A tryptophan on a beta strand is the landmark of this site on RsfS, the ribosomal silencing factor from a Chloroflexota bacterium. The binder is a nanobody, numbered sequentially along its chain. All the structures and outcomes here are computed, and none is measured.

Target: MDSIEMAREIAEIISDKKGADIVILDTGKVSTITDYFVIATVESERQSKAVIEEIEKKLKTHRKLPMSVDGEANSGWVLLDYGDVIVHIFDPGTRDFYDLEDLWSNAPVVVRMQ

Starting nanobody: QVQLVESGGGLVQAGGSLRLSCAASGSLSSFRVVGWYRQAPGKQRELVAVILPYNLLRYADSVEGRSTISSDNAKNTVYLQLSSLKPEDTAVYYCNALDPSGPRDDGEGNYWGQGTQVTVSS

Predicted structure:
Amino acid sequence: MDSIEMAREIAEIISDKKGADIVILDTGKVSTITDYFVIATVESERQSKAVIEEIEKKLKTHRKLPMSVDGEANSGWVLLDYGDVIVHIFDPGTRDFYDLEDLWSNAPVVVRMQ
Amino acid sequence: QVQLVESGGGLVQAGGSLRLSCAASGSLSSFRVVGWYRQAPGKQRELVAVILPYNLLRYADSVEGRSTISSDNAKNTVYLQLSSLKPEDTAVYYCNALDPSGPRDDGEGNYWGQGTQVTVSS
Repeated sequence: MDSIEMAREIAEIISDKKGADIVILDTGKVSTITDYFVIATVESERQSKAVIEEIEKKLKTHRKLPMSVDGEANSGWVLLDYGDVIVHIFDPGTRDFYDLEDLWSNAPVVVRMQ
Repeated sequence: QVQLVESGGGLVQAGGSLRLSCAASGSLSSFRVVGWYRQAPGKQRELVAVILPYNLLRYADSVEGRSTISSDNAKNTVYLQLSSLKPEDTAVYYCNALDPSGPRDDGEGNYWGQGTQVTVSS
């Protein structure tokens, strides 16, 4: 599973769990930190937990474990670092406050899902 | 609980420079975000400069090229160097830190200092 396949799988998992405003940024075009950001919004702790658990479960079947998971499901911002892909799961307020898409406005958008 | 204490504010003439300091009671390297915001009278609080995950730096357009954010993890201190100061830079400057678990619904995890006044005279 290469990095773009991983990013697309994660986006599909989030979409299946009714996450919103899902974006894949090609951060590798503009930075050496990682290849892709996946950014999405969840509305509740229950939804956040469901998304995080399914991402970890599905990627484990591909022998992909996160290098780190920062934040709890109720934190408003969970960060899953898979090395080549970094996943940001936000509540709406925290996403608007930090506005990572503005910081990365020079990175191509690969996927945008509502 | 984390405490943040700002210092280094004061009165400075336009064109001058200041270095603001923020001392943290915990390890700075454990925070997801550290940085500086400011609030002028009658205005909303605005970002000045922040250190984001993976040591990415974000500056407000209004201070880009005139400011440098840095940290000293040994002293648990984050610095904001301001130069070419203008009267419109007059504000209370607040230190902010977000812990690795992120903000929580009880208000824990997102910490603010009391602020330090910067006044730029013409």

That tryptophan is Trp77. In the starting design, which is the first baseline, the binder's CDR1 lies against it, CDR2 reaches the target's Ile33, Asp81 and Leu103, and CDR3 hydrogen-bonds to the target's Ser75. All substitutions are in the binder.

With V33S+Y54F, predicted association deteriorates sharply. In the baseline, Val33 in CDR1 rests on the target's Trp77 and Tyr98, while Tyr54 in CDR2 lies against the target's Ile33 and Ile86 and hydrogen-bonds to its Asp81. The variant has no reliable pose. Either the lost hydrophobic bulk or the missing hydroxyl could be responsible.

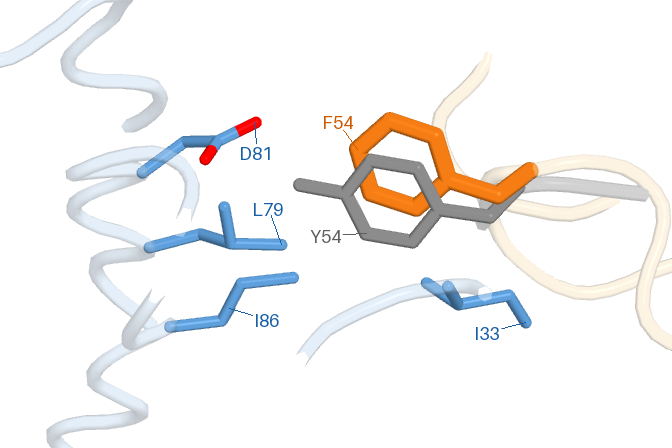
Y54F overlaid on the earlier pose, with the old side chain gray, the new one orange, and target Ile33, Leu79, Asp81 and Ile86 blue. Here and below, any dashes link polar atoms that lie close in one sampled model; the text follows the consensus of the predictions, so the two can differ.

The S101G+P103E change in CDR3 seems to help predicted binding greatly and becomes the baseline. Gly101 gives up a backbone hydrogen bond to the target's Ser75, and Glu103 only grazes the target's Asn74. Elsewhere, binder Leu47, Leu52 and Pro100 gain contact with target Phe97, Tyr98 and Asp70 respectively, while some packing on the target's Trp77 and Ile33 is lost. A more flexible loop may let the nanobody settle differently.

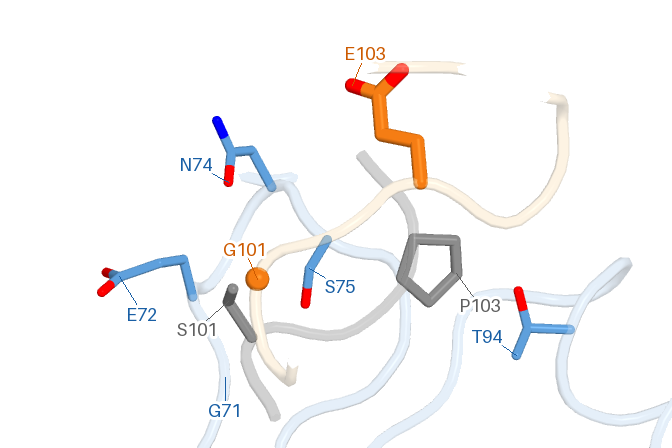
S101G+P103E near target Glu72, Asn74 and Ser75.

R58K+P100Y gives a predicted affinity gain and is carried forward. Lys58 in CDR2 drops arginine's salt bridge to the target's Asp102 but keeps contact with its Leu103. It also lies against the target's Tyr98 and hydrogen-bonds to that residue's backbone. Tyr100 in CDR3 touches the target's Asp70, as proline did. This step cannot apportion the credit.

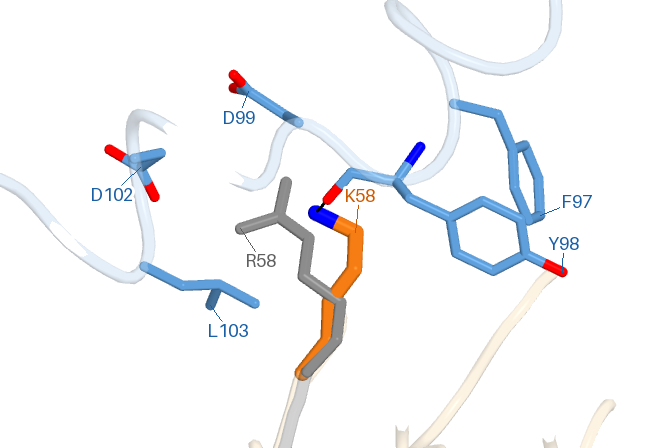
R58K beside target Tyr98, Asp102 and Leu103.

The binder with Y54V is predicted to fall far short of the baseline. No dependable pose emerges. Valine is probably too short to replace a ring that spans the target's Ile33, Leu79 and Ile86, and it cannot hydrogen-bond to the neighboring Asp81.

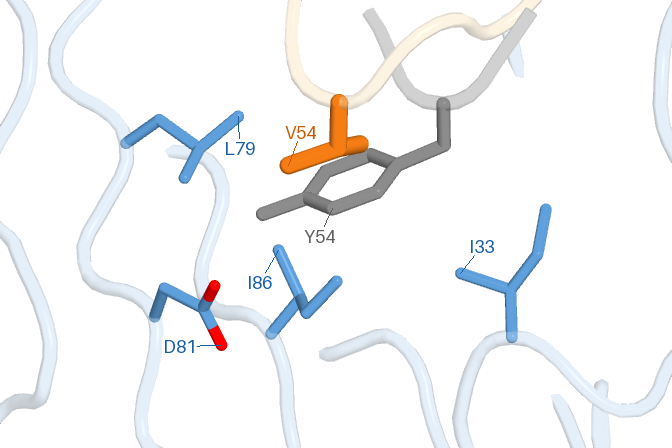
Y54V with target Ile33, Leu79, Asp81 and Ile86.

With E103Q, modelled association weakens greatly. Glu103 sits against the target's Ser75, whereas glutamine only brushes Ser75 and Asn74. Binder Leu56 loses the target's Phe37, while binder Arg32 and Gly101 gain contacts with the target's Asp70. These small shifts do not explain so large a drop.

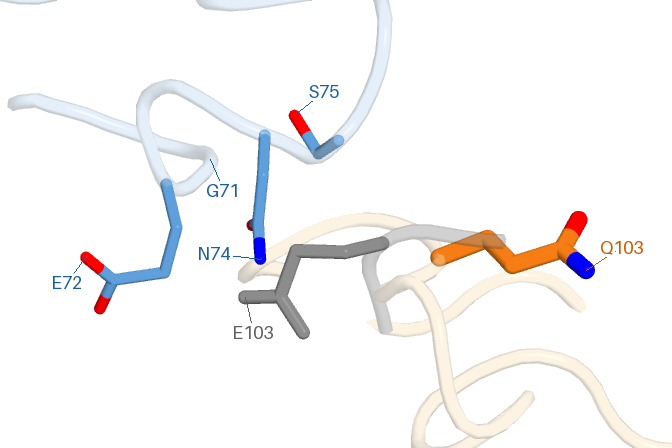
E103Q near target Asn74 and Ser75.

The L52S change in CDR2 seems to hurt badly, leaving no reliable predicted pose. Leu52 rests on the target's Tyr98, and a small polar serine probably leaves that aromatic surface poorly covered.

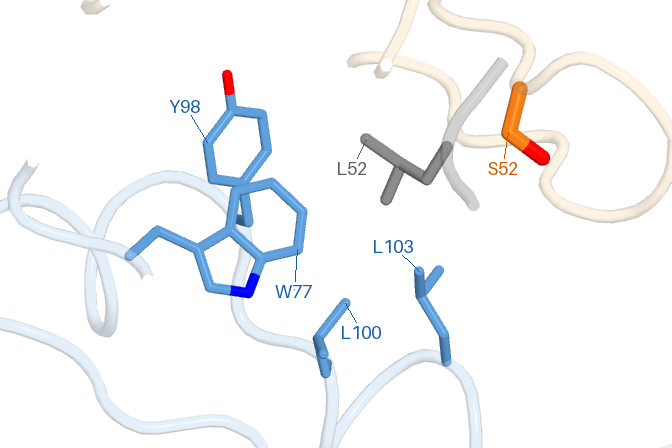
L52S overlaid on the earlier pose, by target Trp77, Tyr98 and Leu103.

L52E brings a large predicted affinity loss. Again the pose is uncertain. Glutamate has more reach than serine, but would put a charge against the target's Tyr98. Together, these steps suggest that the position needs nonpolar bulk.

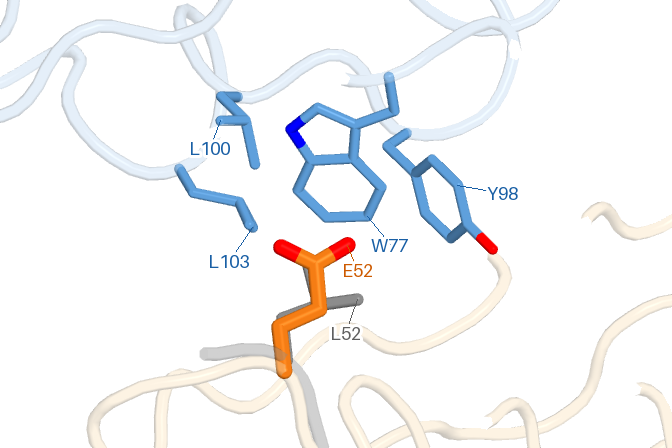
L52E overlaid on the earlier pose, by target Trp77, Tyr98 and Leu100.

The binder with Y54D is predicted to underperform the baseline by a wide margin. Aspartate only skims the target's Ile33, Phe37, Ile86 and His88. Tyrosine's close packing and hydrogen bond are gone, and a carboxylate is probably unwelcome near the target's Asp81.

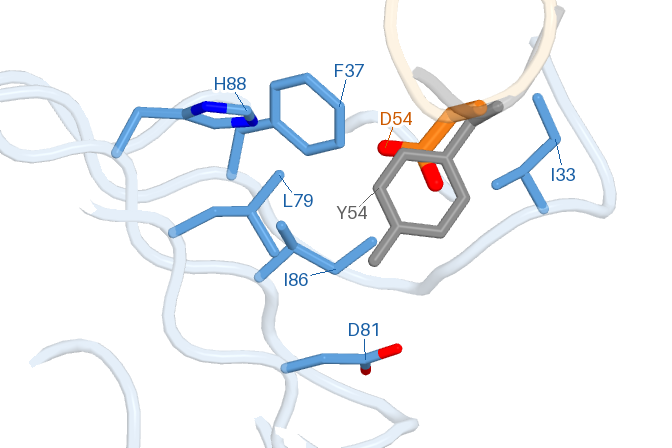
Y54D among target Ile33, Phe37, Asp81, Ile86 and His88.

With G102A+E103G, predicted association seems to hold, and the baseline stays. Gly102 had no steady contact and Glu103 leaned on the target's Ser75, which both new residues only graze. Binder Leu56 trades the target's Phe37 for its Leu103. Glutamate thus looks dispensable here, so lost charge alone is a poor explanation for E103Q.

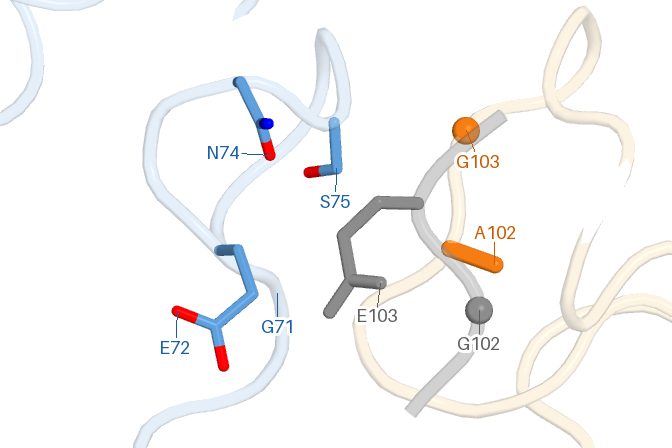
G102A+E103G near target Asn74 and Ser75.

The L52A+L56K+L57M change in CDR2 seems to hurt predicted binding severely. No pose can be trusted. It shrinks the side chain on the target's Tyr98 and puts a charge where Leu56 meets the target's Phe37 and Trp104. Leu57 was only marginally in contact, so the other substitutions are the likelier culprits.

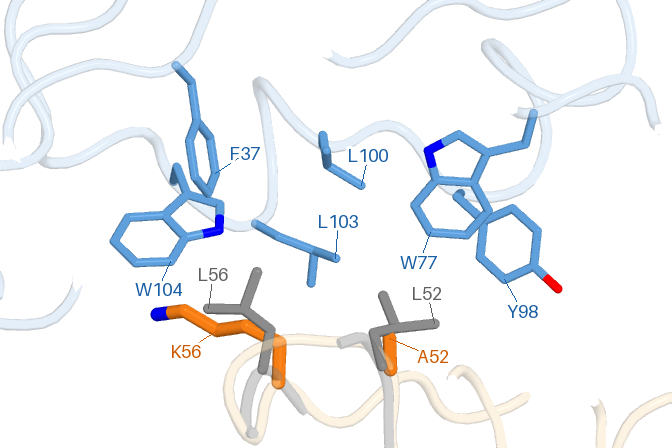
L52A+L56K with target Phe37, Tyr98 and Trp104.

R32K in CDR1 gives a predicted affinity gain and joins the baseline. Lysine keeps arginine's packing on the target's Trp77 and the hydrogen bond to its backbone, but loses a salt bridge to the target's Asp70. Binder Leu52 now reaches Trp77 too. The slimmer side chain may allow a closer fit around the tryptophan that outweighs the ion pair.

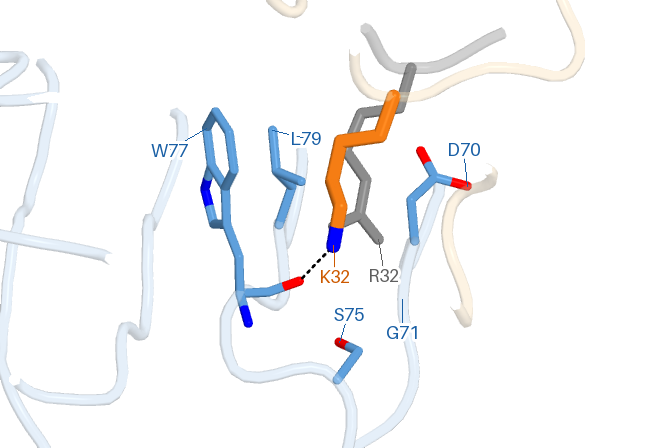
R32K beside target Asp70 and Trp77.

The binder with G102A+R104L is predicted to match the baseline, and is not kept. Arg104 in CDR3 hydrogen-bonds to the target's Thr94 and Gly93 backbone and lies along its Thr94, Phe97 and Tyr98. Leucine retains only the aromatic contacts, which suggests that they supply much of this position's value. Ala102, like glycine, just brushes the target's Ser75.

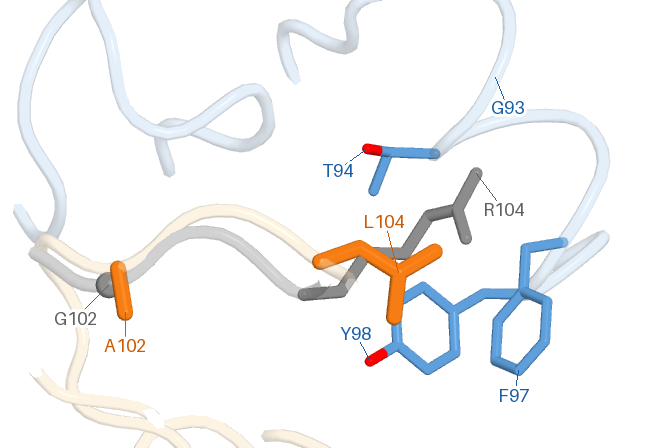
G102A+R104L, with target Gly93, Thr94, Phe97 and Tyr98.

With Y54A+G102H, modelled association deteriorates steeply. The variant has no convincing pose. Gly102 hardly contacts the target, so losing the Tyr54 ring and hydroxyl is the more obvious suspect, although a bulky histidine could also disturb CDR3.

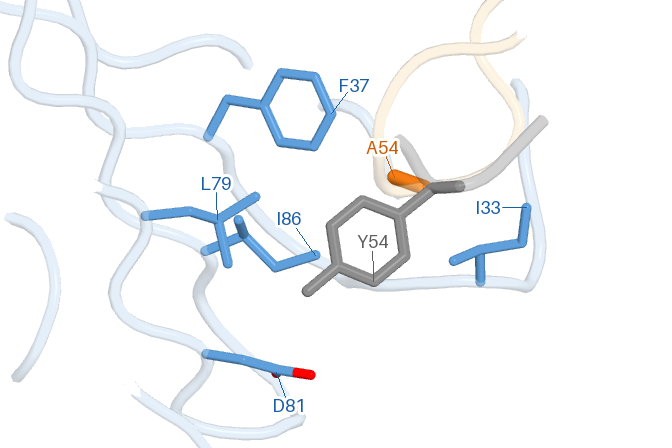
Y54A with target Ile33, Asp81 and Ile86.

The Y54S+L98M change seems to hurt greatly, again leaving no dependable predicted pose. Serine has a hydroxyl but probably cannot carry it as far as the target's Asp81. The binder's Leu98 in CDR3 only grazes the target's Tyr98, and the effect of methionine there cannot be separated out.

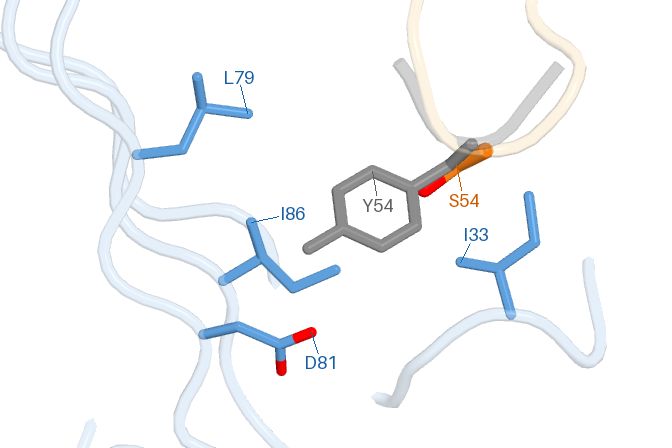
Y54S overlaid on the earlier pose, by target Ile33, Asp81 and Ile86.

Y54F+K58R produces a large predicted affinity loss. Phenylalanine still fits against the target's Ile33, Leu79 and Ile86, but cannot hydrogen-bond to its Asp81. Arg58 keeps lysine's contacts and restores the salt bridge to the target's Asp102. The missing hydroxyl is the likely cause, though the arginine may contribute.

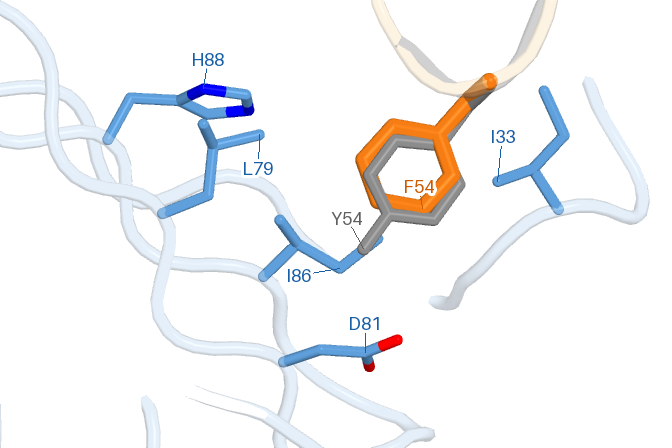
Y54F among target Ile33, Leu79, Asp81 and Ile86.

The binder with Y54Q+L57P is predicted to trail far behind the baseline. Glutamine reaches the target's Ile33 and Ile86 but makes no hydrogen bond to its Asp81. Pro57 brushes the target's Leu103, as leucine did, and might also strain CDR2. A new contact between binder Val33 and target Trp77 does not compensate.

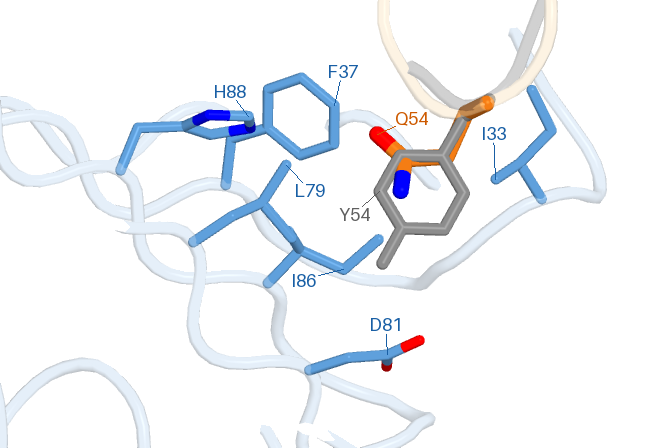
Y54Q among target Ile33, Asp81 and Ile86.

With V33A+G101R+R104L, predicted association seems to deteriorate. Ala33 still touches the target's Tyr98, with less bulk than valine. Arg101 lies against the target's Glu72, which glycine only grazed. Leu104 keeps arginine's packing on the target's Thr94, Phe97 and Tyr98 without its hydrogen bonds, and binder Lys32 gains a hydrogen bond to the target's Ser75. The contacts do not single out a cause.

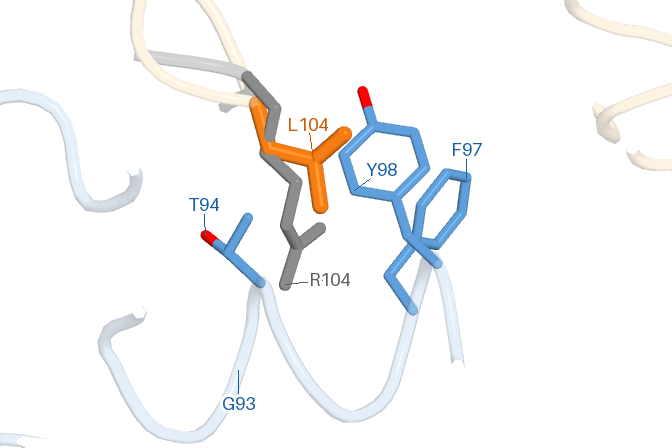
R104L against target Thr94, Phe97 and Tyr98.

The G101R+E103G+R104L change seems to help predicted binding and becomes the baseline. Arg101 again meets the target's Glu72, Leu104 covers its Thr94, Phe97 and Tyr98, and Gly103 loosens the contact with its Ser75. Binder Tyr100 moves from the target's Asp70 to a backbone-to-backbone hydrogen bond with Glu72. Binder Lys32 shifts its packing from the target's Trp77 to Leu79 and hydrogen-bonds to Ser75. Compared with the previous step, keeping Val33, adding Gly103, or both could account for the difference.

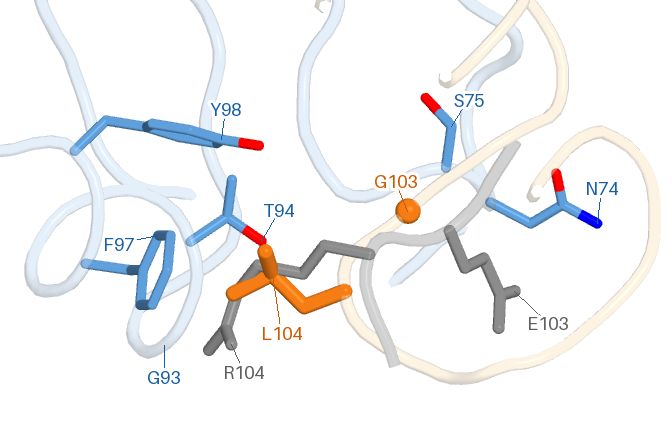
E103G+R104L with target Ser75, Thr94, Phe97 and Tyr98.

The best design overall is this one, R32K+R58K+P100Y+S101R+P103G+R104L relative to the start. It is predicted to bind far better than the starting nanobody, with a confidently modelled interface.

Final nanobody: QVQLVESGGGLVQAGGSLRLSCAASGSLSSFKVVGWYRQAPGKQRELVAVILPYNLLKYADSVEGRSTISSDNAKNTVYLQLSSLKPEDTAVYYCNALDYRGGLDDGEGNYWGQGTQVTVSS

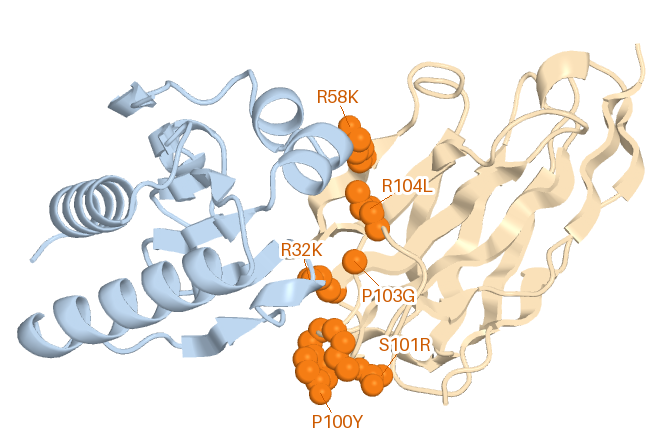
The whole final complex, with the target pale blue, the binder pale orange, and side chains that differ from the start as orange spheres.

For this target, the predictions favor tyrosine at binder position 54, with its ring on the target's Ile33 and Ile86 and its hydroxyl at Asp81. They also favor nonpolar cover for the target's exposed aromatics: binder Val33 and Leu52 on Trp77 and Tyr98, Pro53 on Trp77, Leu56 on Phe37 and Trp104, and Tyr37, Leu47 and Leu104 on Phe97.

Lysine suits binder positions 32 and 58, where it hydrogen-bonds to the target's backbone, and the arginine salt bridges there appear dispensable. CDR3 is more tolerant, with the best combination placing Tyr100 and Arg101 on the target's Glu72 and glycine at binder position 103. The predictions argue against replacing Tyr54, putting small or charged residues at binder position 52, or using glutamine at binder position 103. Shrinking Val33 also looks risky, although it is never tested alone.